# Swapping side chains on a minibinder against an eL8-family protein

An arginine stands out from one helix of the target, its long, charged side chain next to a patch of proline, glycine, phenylalanine and leucine. The target is a ribosomal protein eL8/eL30/eS12/Gadd45 domain-containing protein from Bacillales, and a 76-residue minibinder meets it with two helices.

Target sequence: MDKLYQLLGLAARAGKLVSGEEQVLRAIRSGRAFLVLISQDAAKNAAKKIADKCTYYQVPLSQAGSRRQLGRAVGKGERVVVAVVDPGFSRLMRNRIRVTDGGD

Starting binder: SREELEEEIREVERYAERARRQRRRFARKILEIQAQGAFASPEVQRRYRHATRQYRLLTLVLDLYEEELEELRAQQ

Co-folded model of the target and the binder:
Amino acid sequence: MDKLYQLLGLAARAGKLVSGEEQVLRAIRSGRAFLVLISQDAAKNAAKKIADKCTYYQVPLSQAGSRRQLGRAVGKGERVVVAVVDPGFSRLMRNRIRVTDGGD
Amino acid sequence: SREELEEEIREVERYAERARRQRRRFARKILEIQAQGAFASPEVQRRYRHATRQYRLLTLVLDLYEEELEELRAQQ
Repeated sequence: MDKLYQLLGLAARAGKLVSGEEQVLRAIRSGRAFLVLISQDAAKNAAKKIADKCTYYQVPLSQAGSRRQLGRAVGKGERVVVAVVDPGFSRLMRNRIRVTDGGD
Repeated sequence: SREELEEEIREVERYAERARRQRRRFARKILEIQAQGAFASPEVQRRYRHATRQYRLLTLVLDLYEEELEELRAQQ
């Protein structure tokens, strides 16, 4: 988990993340999302909506920490969901987590 | 399978090569700014800081790709 958060920080600094439900859903629908991370404490309705879209568009999805941990990793306040918009960062992060089948 | 592993290695090699190309691009920007002389304007200074930060970031990213390749190649 610590390495995942380091990678998220690097990806944020490289401009390769989007965060927030609206931005993430847009990235999923447009084919820009290569991995979606959702906090373990996301509301069930929000988690279901994101999970359904990841399944439909075949985007890998994983749970990652609390919303505070996710927000801290990306250099912001609390964040419930982020999307990785770069395939290389997605590859590096997937080695540190298990993802649900949404694209491979 | 061995075929899947070889494909994963090639995939990560492609990502590493893209990162090396981008790092060279930022290195060239740094040199161009230095050759123009002075950090006379705030804009030039911002471009220099950005290029330097991106170069350093890509160096860290390349280290991670090389570590990944080492792990994949050890599975062959």

That arginine is R91, and at the start it forms salt bridges with binder E8 and E11 on helix 1 and E68 on helix 2. Binder Y15, V61, L64 and Y65 cover the neighbouring patch, while L57 lies against target L10, R13 and A14. All structures and effects here come from computation, not from experiment. Each variant is built on the working design, the best one up to that point, and compared with it.

## Y15->F

The predicted outcome of Y15->F is better engagement of the target. On helix 1, the tyrosine rests against target P87 and G88; phenylalanine keeps both and also reaches R91. The ring appears to be what this surface uses, and dropping the hydroxyl may make it easier to bury. The swap is kept.

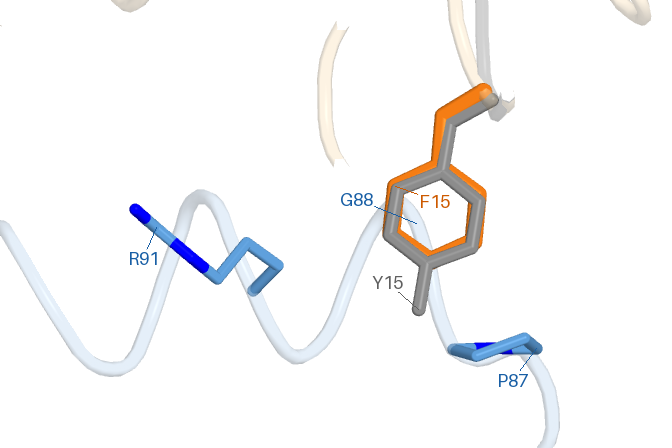
Y15->F beside target P87, G88 and R91, with the old side chain gray, the new one orange and target residues blue. Dashes in these pictures mark polar contacts in a single prediction; the text follows the consensus of the predictions, so the two can differ.

## V12->Q

With V12->Q, the binder is predicted to bind far less tightly. The helix 1 valine leans on target R91, and with glutamine the binder cannot be placed reliably. A longer, polar side chain probably fits poorly beside the arginine's aliphatic stem. V12 stays.

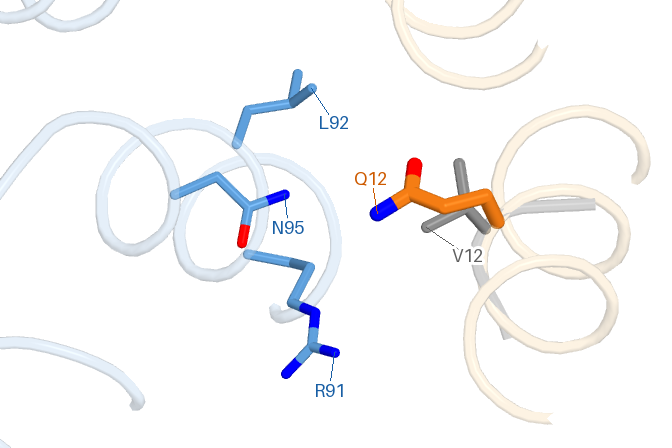
V12->Q with target R91, L92 and N95.

## E67->A

After E67->A, the modelled binder holds the target more loosely than the working design does. The helix 2 glutamate forms a salt bridge with target K3, whereas alanine finds no lasting partner. This edge may prefer a long, polar side chain, and E67 is retained.

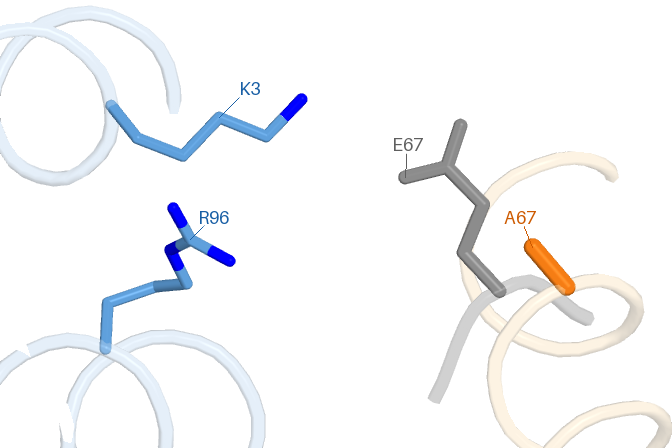
E67->A with target K3 and R96.

## E8->L + L60->A + Y65->F

The computed result of E8->L + L60->A + Y65->F is a large loss. Beforehand, binder E8 pairs with target R91, L60 grazes target L10 and R13, and Y65 covers target G88 and L92. The variant gives up a charge, some bulk and a hydroxyl, and yields no trustworthy complex. The blame cannot be divided, and all three swaps are dropped.

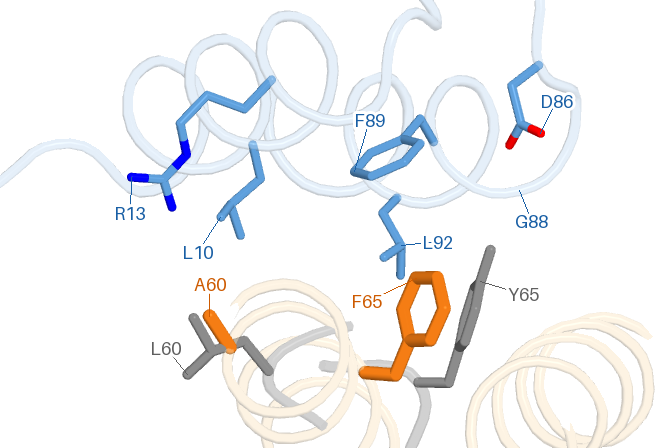
Y65->F and L60->A with target L10, R13, G88, F89 and L92.

## R56->E + L64->F

With R56->E + L64->F, the binder is expected to bind more tightly. Both sit on helix 2, where position 56 makes no consistent contact with either charge. Binder L64 meets only target L92, but F64 spreads across K3, L7, L10 and L92, and binder L60 settles onto target L10. A ring bridging two target helices is a plausible explanation, though this pair alone cannot assign the credit. Both swaps go forward.

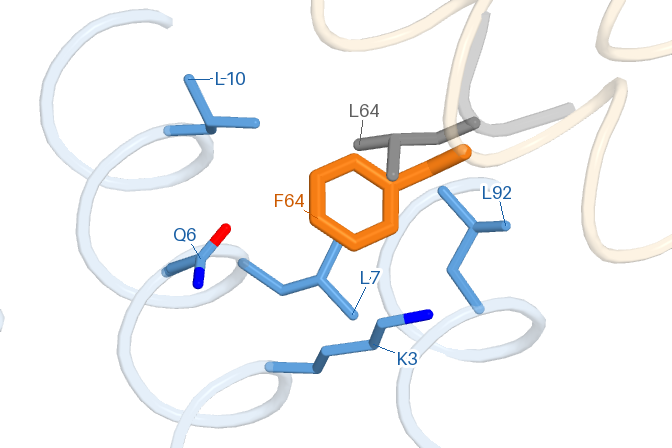
L64->F among target K3, Q6, L7, L10 and L92.

## E11->D + V61->P + Y65->R

After E11->D + V61->P + Y65->R, the predicted hold is much looser. In the working design, E11 pairs with target R91, V61 sits on target F89, and Y65 covers target G88 and L92; the variant has no dependable placement. Aspartate shortens the reach, proline can strain a helix, and arginine brings charge to a nonpolar patch. Any could contribute, and none is kept.

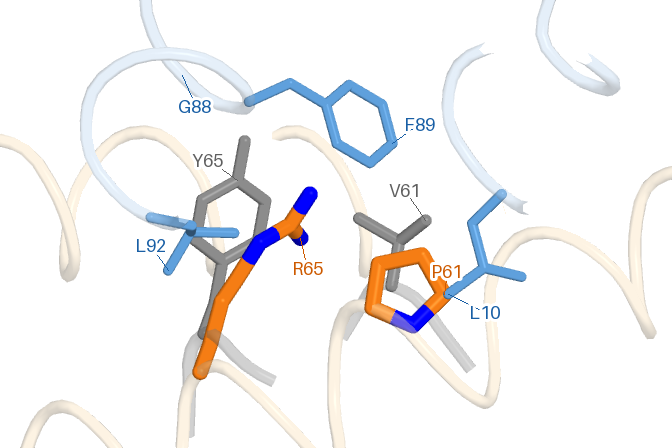
Y65->R and V61->P with target L10, G88, F89 and L92.

## L57->N

The modelled outcome of L57->N is an improvement. The helix 2 leucine lies against target R13 and A14, while asparagine contacts L10 and R13 and hydrogen-bonds to the latter. Binder Q54 also gains a hydrogen bond to the R13 backbone, and binder V61 reaches target L10. The benefit may come from this whole stretch seating better. N57 joins the working design.

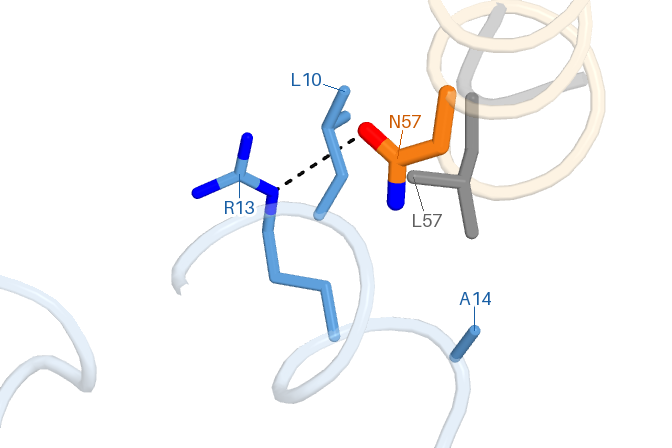
L57->N with target L10, R13 and A14.

## L60->P + E68->Y

With L60->P + E68->Y, binding is predicted to be far weaker. Binder L60 normally rests on target L10, and E68 forms a salt bridge with target R91 and a hydrogen bond with N95. The variant cannot be positioned with confidence, so there are no new contacts to read. In this setting, the altered helix 2 backbone, the lost charge or both may be responsible. The pair is set aside.

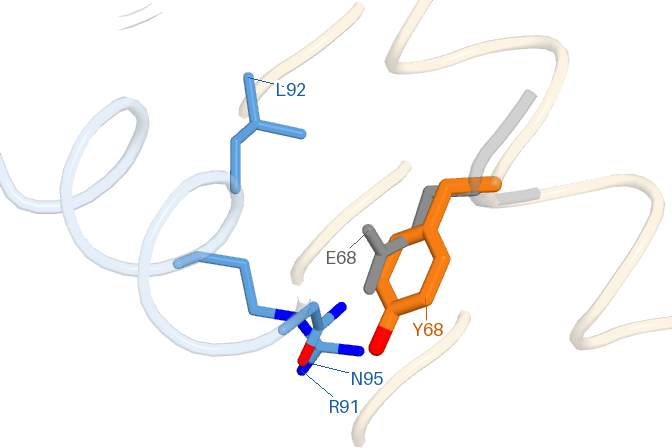
E68->Y laid onto the earlier design's pose, with target R91, L92 and N95.

## F64->L

After F64->L, the binder is computed to hold on much more loosely. The ring spans target K3, L7, L10, L92 and R96, of which leucine keeps only L7 and L92. Binder N57 also loses its grip on target R13. Because binder E56 is still present, this reversal isolates the value of the phenylalanine, which stays.

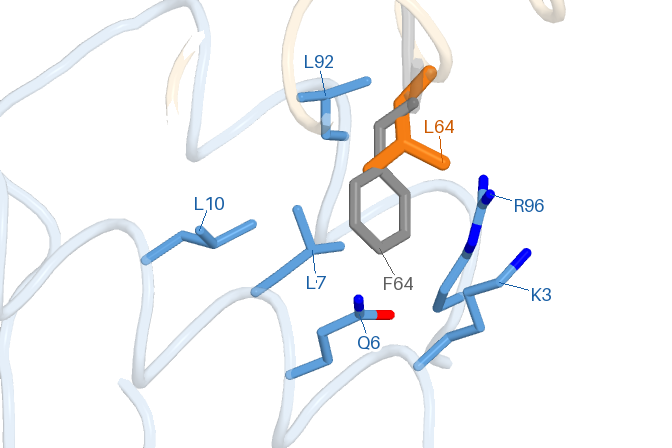
F64->L with target K3, L7, L10, L92 and R96.

## F15->I

The predicted effect of F15->I is a large loss. Phenylalanine covers target P87 and G88, whereas isoleucine only brushes G88 and R91. Binder E11 loses its salt bridge to R91, although E68 gains some packing there. Glycine leaves the target backbone exposed, and a flat ring probably lies on it better than a branched chain can. F15 remains.

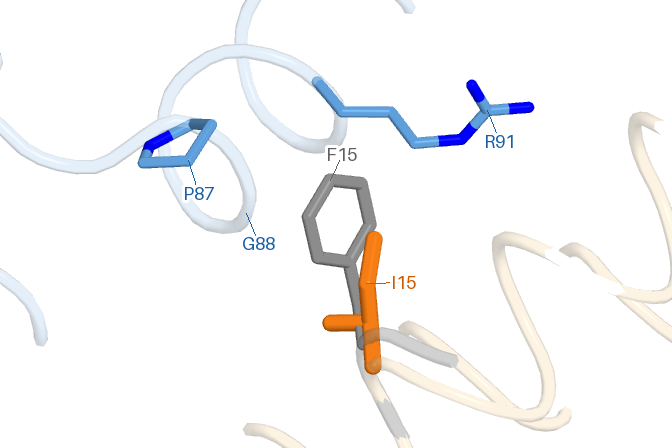
F15->I with target P87, G88 and R91.

## R53->I

With R53->I, the binder is expected to bind less tightly. Neither side chain at this helix 2 position keeps up a contact with the target, so the contacts do not explain the loss. The arginine is retained.

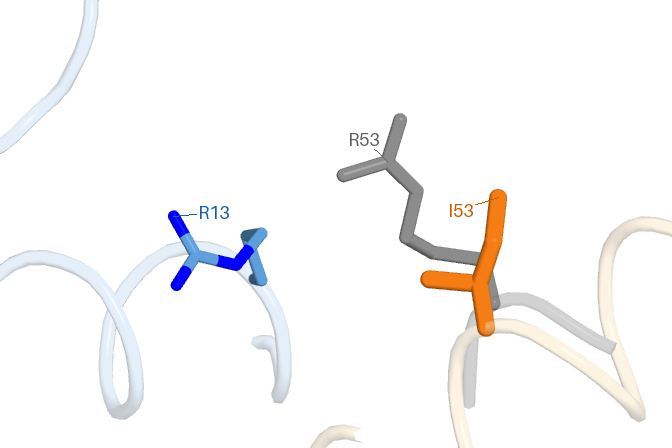
R53->I near target R13.

## Q54->N

After Q54->N, the modelled hold is about as tight as the working design's. Shorter by a methylene, asparagine loses the hydrogen bond from helix 2 to the backbone of target R13, while binder E68 gains packing against target N95. That bond seems either to be worth little or to be offset. Q54 stays.

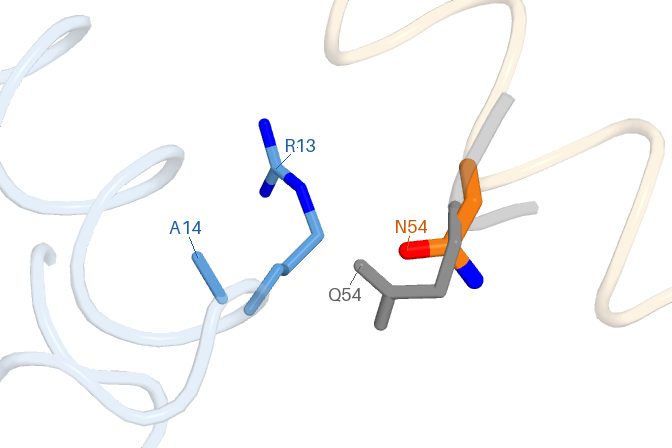
Q54->N with target R13 and A14.

## F64->I

The computed outcome of F64->I is a large loss. Like leucine, isoleucine reaches target L7 and L92 but gives up K3, L10 and R96. Hydrophobicity alone seems insufficient where the breadth of a ring can fill the space between the target's helices. The swap is discarded.

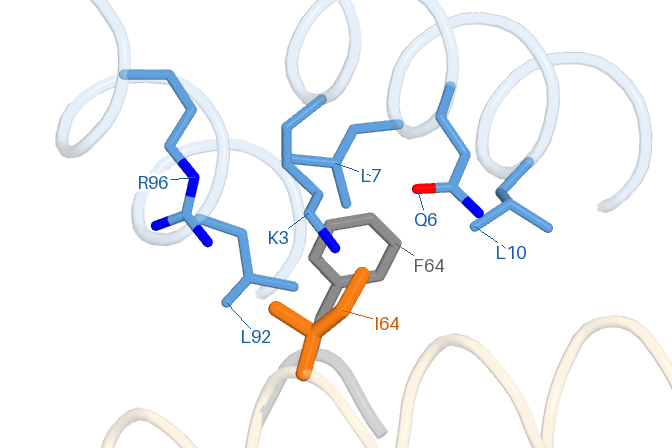
F64->I with target K3, L7, L10, L92 and R96.

## E8->L

With E8->L alone, the binder is predicted to bind far less tightly. Leucine trades the salt bridge to target R91 for nonpolar contact, and the binder shifts. Its E68 picks up a salt bridge to target R96, but Q54 and N57 lose their hydrogen bonds to target R13, and N57 leaves target L10. A greasy residue here may favor a poorer seating, with costs across the interface. E8 stays.

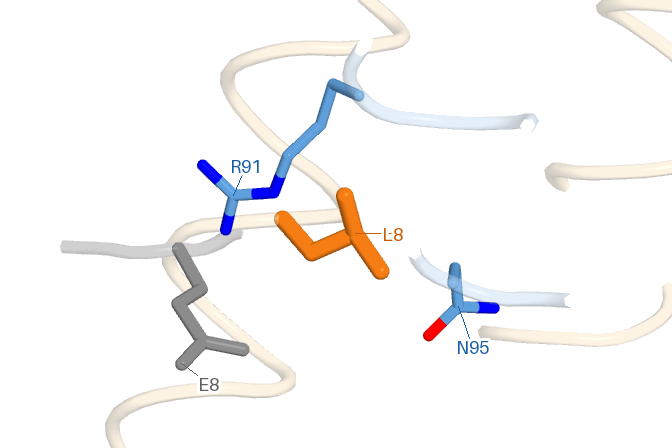
E8->L with target R91 and N95.

## V12->I + V61->I + F64->S

After V12->I + V61->I + F64->S, the expected hold is much looser. Binder I12 meets target R91 more fully than valine does, I61 keeps target F89 but loses L10, and S64 only skims the surface the ring filled. Binder E8 and E68 gain contacts with target N95, yet the E68 salt bridge to R91 and the Q54 hydrogen bond to target R13 disappear. Losing the ring is the likeliest cause, given the single swaps at 64, though the isoleucines may contribute. None goes forward.

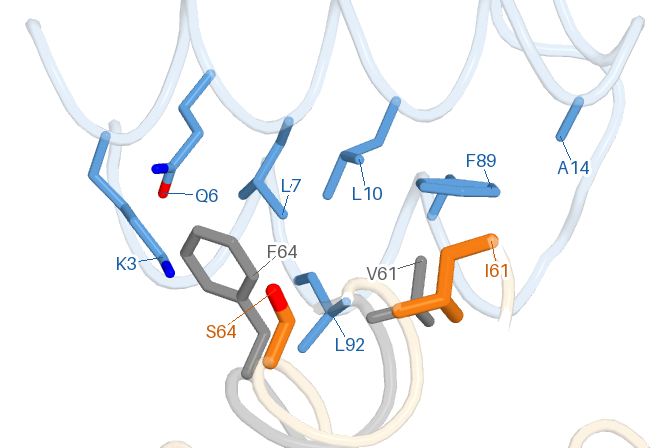
F64->S and V61->I with target K3, L7, L10, F89 and L92.

## N57->V + L60->P + E68->Y

The predicted outcome of N57->V + L60->P + E68->Y is an improvement. Binder V57 keeps target L10 and R13 without the hydrogen bond, and P60 takes over the leucine's contact with L10. Y68 rests against target N95, giving up the glutamate's polar bonds to R91 and N95. Elsewhere, binder R53 now meets target R13, and Q54 moves its hydrogen bond to the backbone of target A14. Binder E11 touches R91 without a salt bridge, and V61 leaves L10.

L60->P + E68->Y fares badly on this same working design, so V57 makes the difference in their company. Perhaps it lets the altered helix 2 sit in a way asparagine does not, although it is never tested alone. All three swaps are adopted.

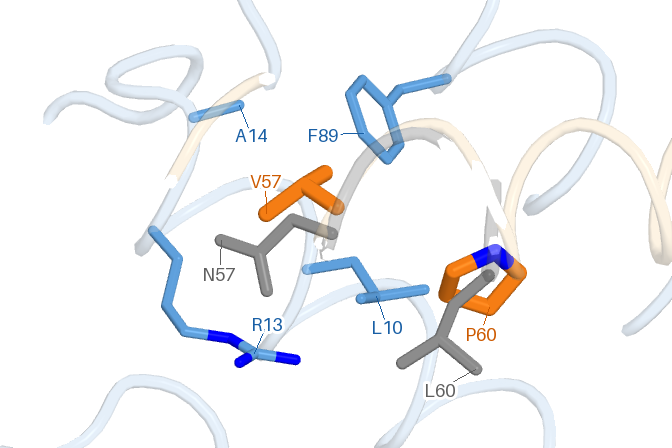
N57->V and L60->P with target L10, R13, A14 and F89.

## V57->A + Y68->W

With V57->A + Y68->W, computed binding is far weaker. Binder V57 lies on target L10 and R13 and Y68 on target N95, but their replacements give no convincing complex. Alanine may be too small, tryptophan too bulky, or both. Neither is kept.

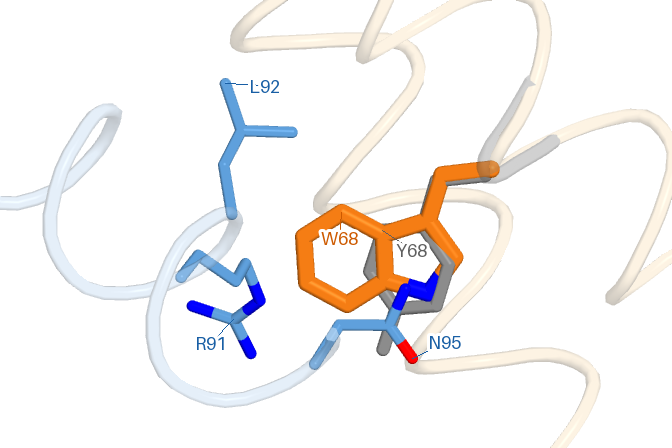
Y68->W laid onto the earlier design's pose, with target R91, L92 and N95.

## E8->Q

After E8->Q, the binder is predicted to hold on about as tightly as before. Glutamine loses both the packing and the salt bridge with target R91. However, binder E11 regains its own bridge to R91, Y68 moves against that arginine, and Y65 hydrogen-bonds to the backbone of target G88. The neighbours apparently cover for a neutral, polar residue here. The working design keeps E8.

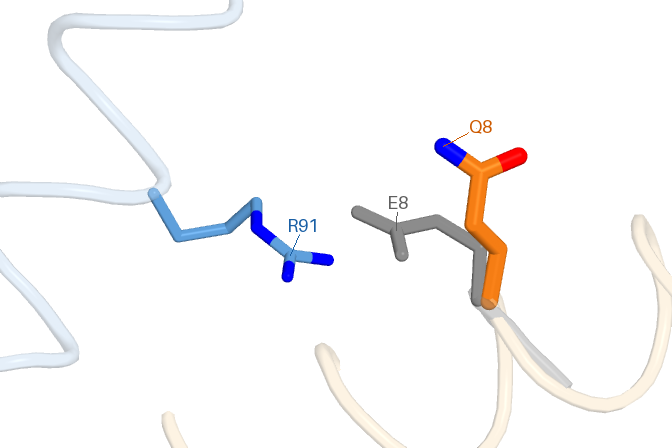
E8->Q with target R91.

## E67->Q

The modelled outcome of E67->Q is essentially no change. The salt bridge to target K3 goes, and glutamine just grazes target R96. Since alanine is a loss in an earlier design, length and polarity may matter more here than charge. E67 stays.

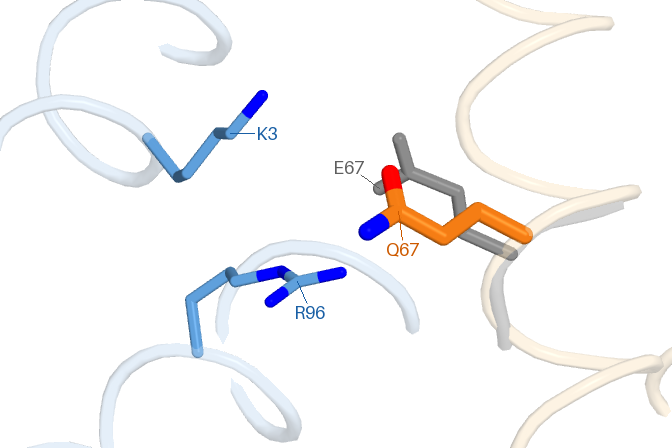
E67->Q with target K3 and R96.

## The final design

The best design carries Y15->F + R56->E + L57->V + L60->P + L64->F + E68->Y relative to the start. It is predicted to engage the target far better than the starting binder, and its interface is modelled with confidence.

Final binder: SREELEEEIREVERFAERARRQRRRFARKILEIQAQGAFASPEVQRRYRHATRQYEVLTPVLDFYEEYLEELRAQQ

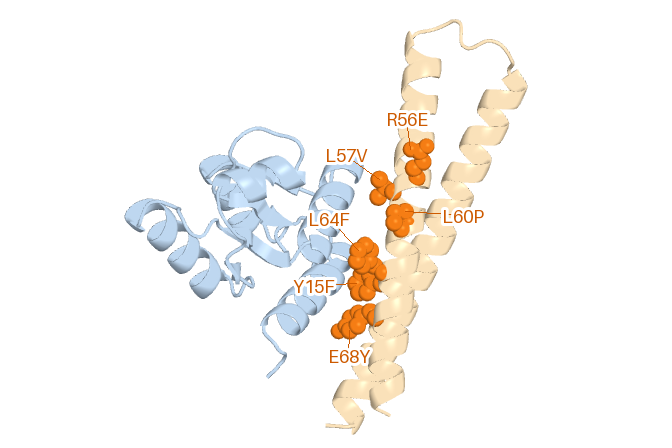
The whole final complex, with the target pale blue, the binder pale orange and side chains that differ from the start as orange spheres.

## What this target wants

The predictions favor two aromatic anchors on the binder. F64 spans target K3, Q6, L7, L10 and L92, and F15 lies over target P87 and G88 beside R91. Every aliphatic replacement tried for these rings costs heavily. Binder V61 on target F89 and Y65 on target G88 and L92 complete the nonpolar centre, though neither is varied alone.

Around target L10, R13 and A14, the favored side chain depends on its neighbours. Asparagine at binder position 57 improves on leucine, but alongside P60 and Y68 valine does much better than asparagine, so V57, P60 and Y68 are best treated as a set. Binder R53 is preferred to isoleucine, while position 54 accepts either amide.

At the rim, the models favor long, polar side chains facing the target's basic residues: binder E8 at R91, E67 at K3 and the untested E71 at R96. Glutamine serves about as well at 8 or 67, so those individual salt bridges look dispensable. The swaps to avoid, by these predictions, are leucine at 8, glutamine at 12, alanine at 67, and those that take the ring away from 15 or 64.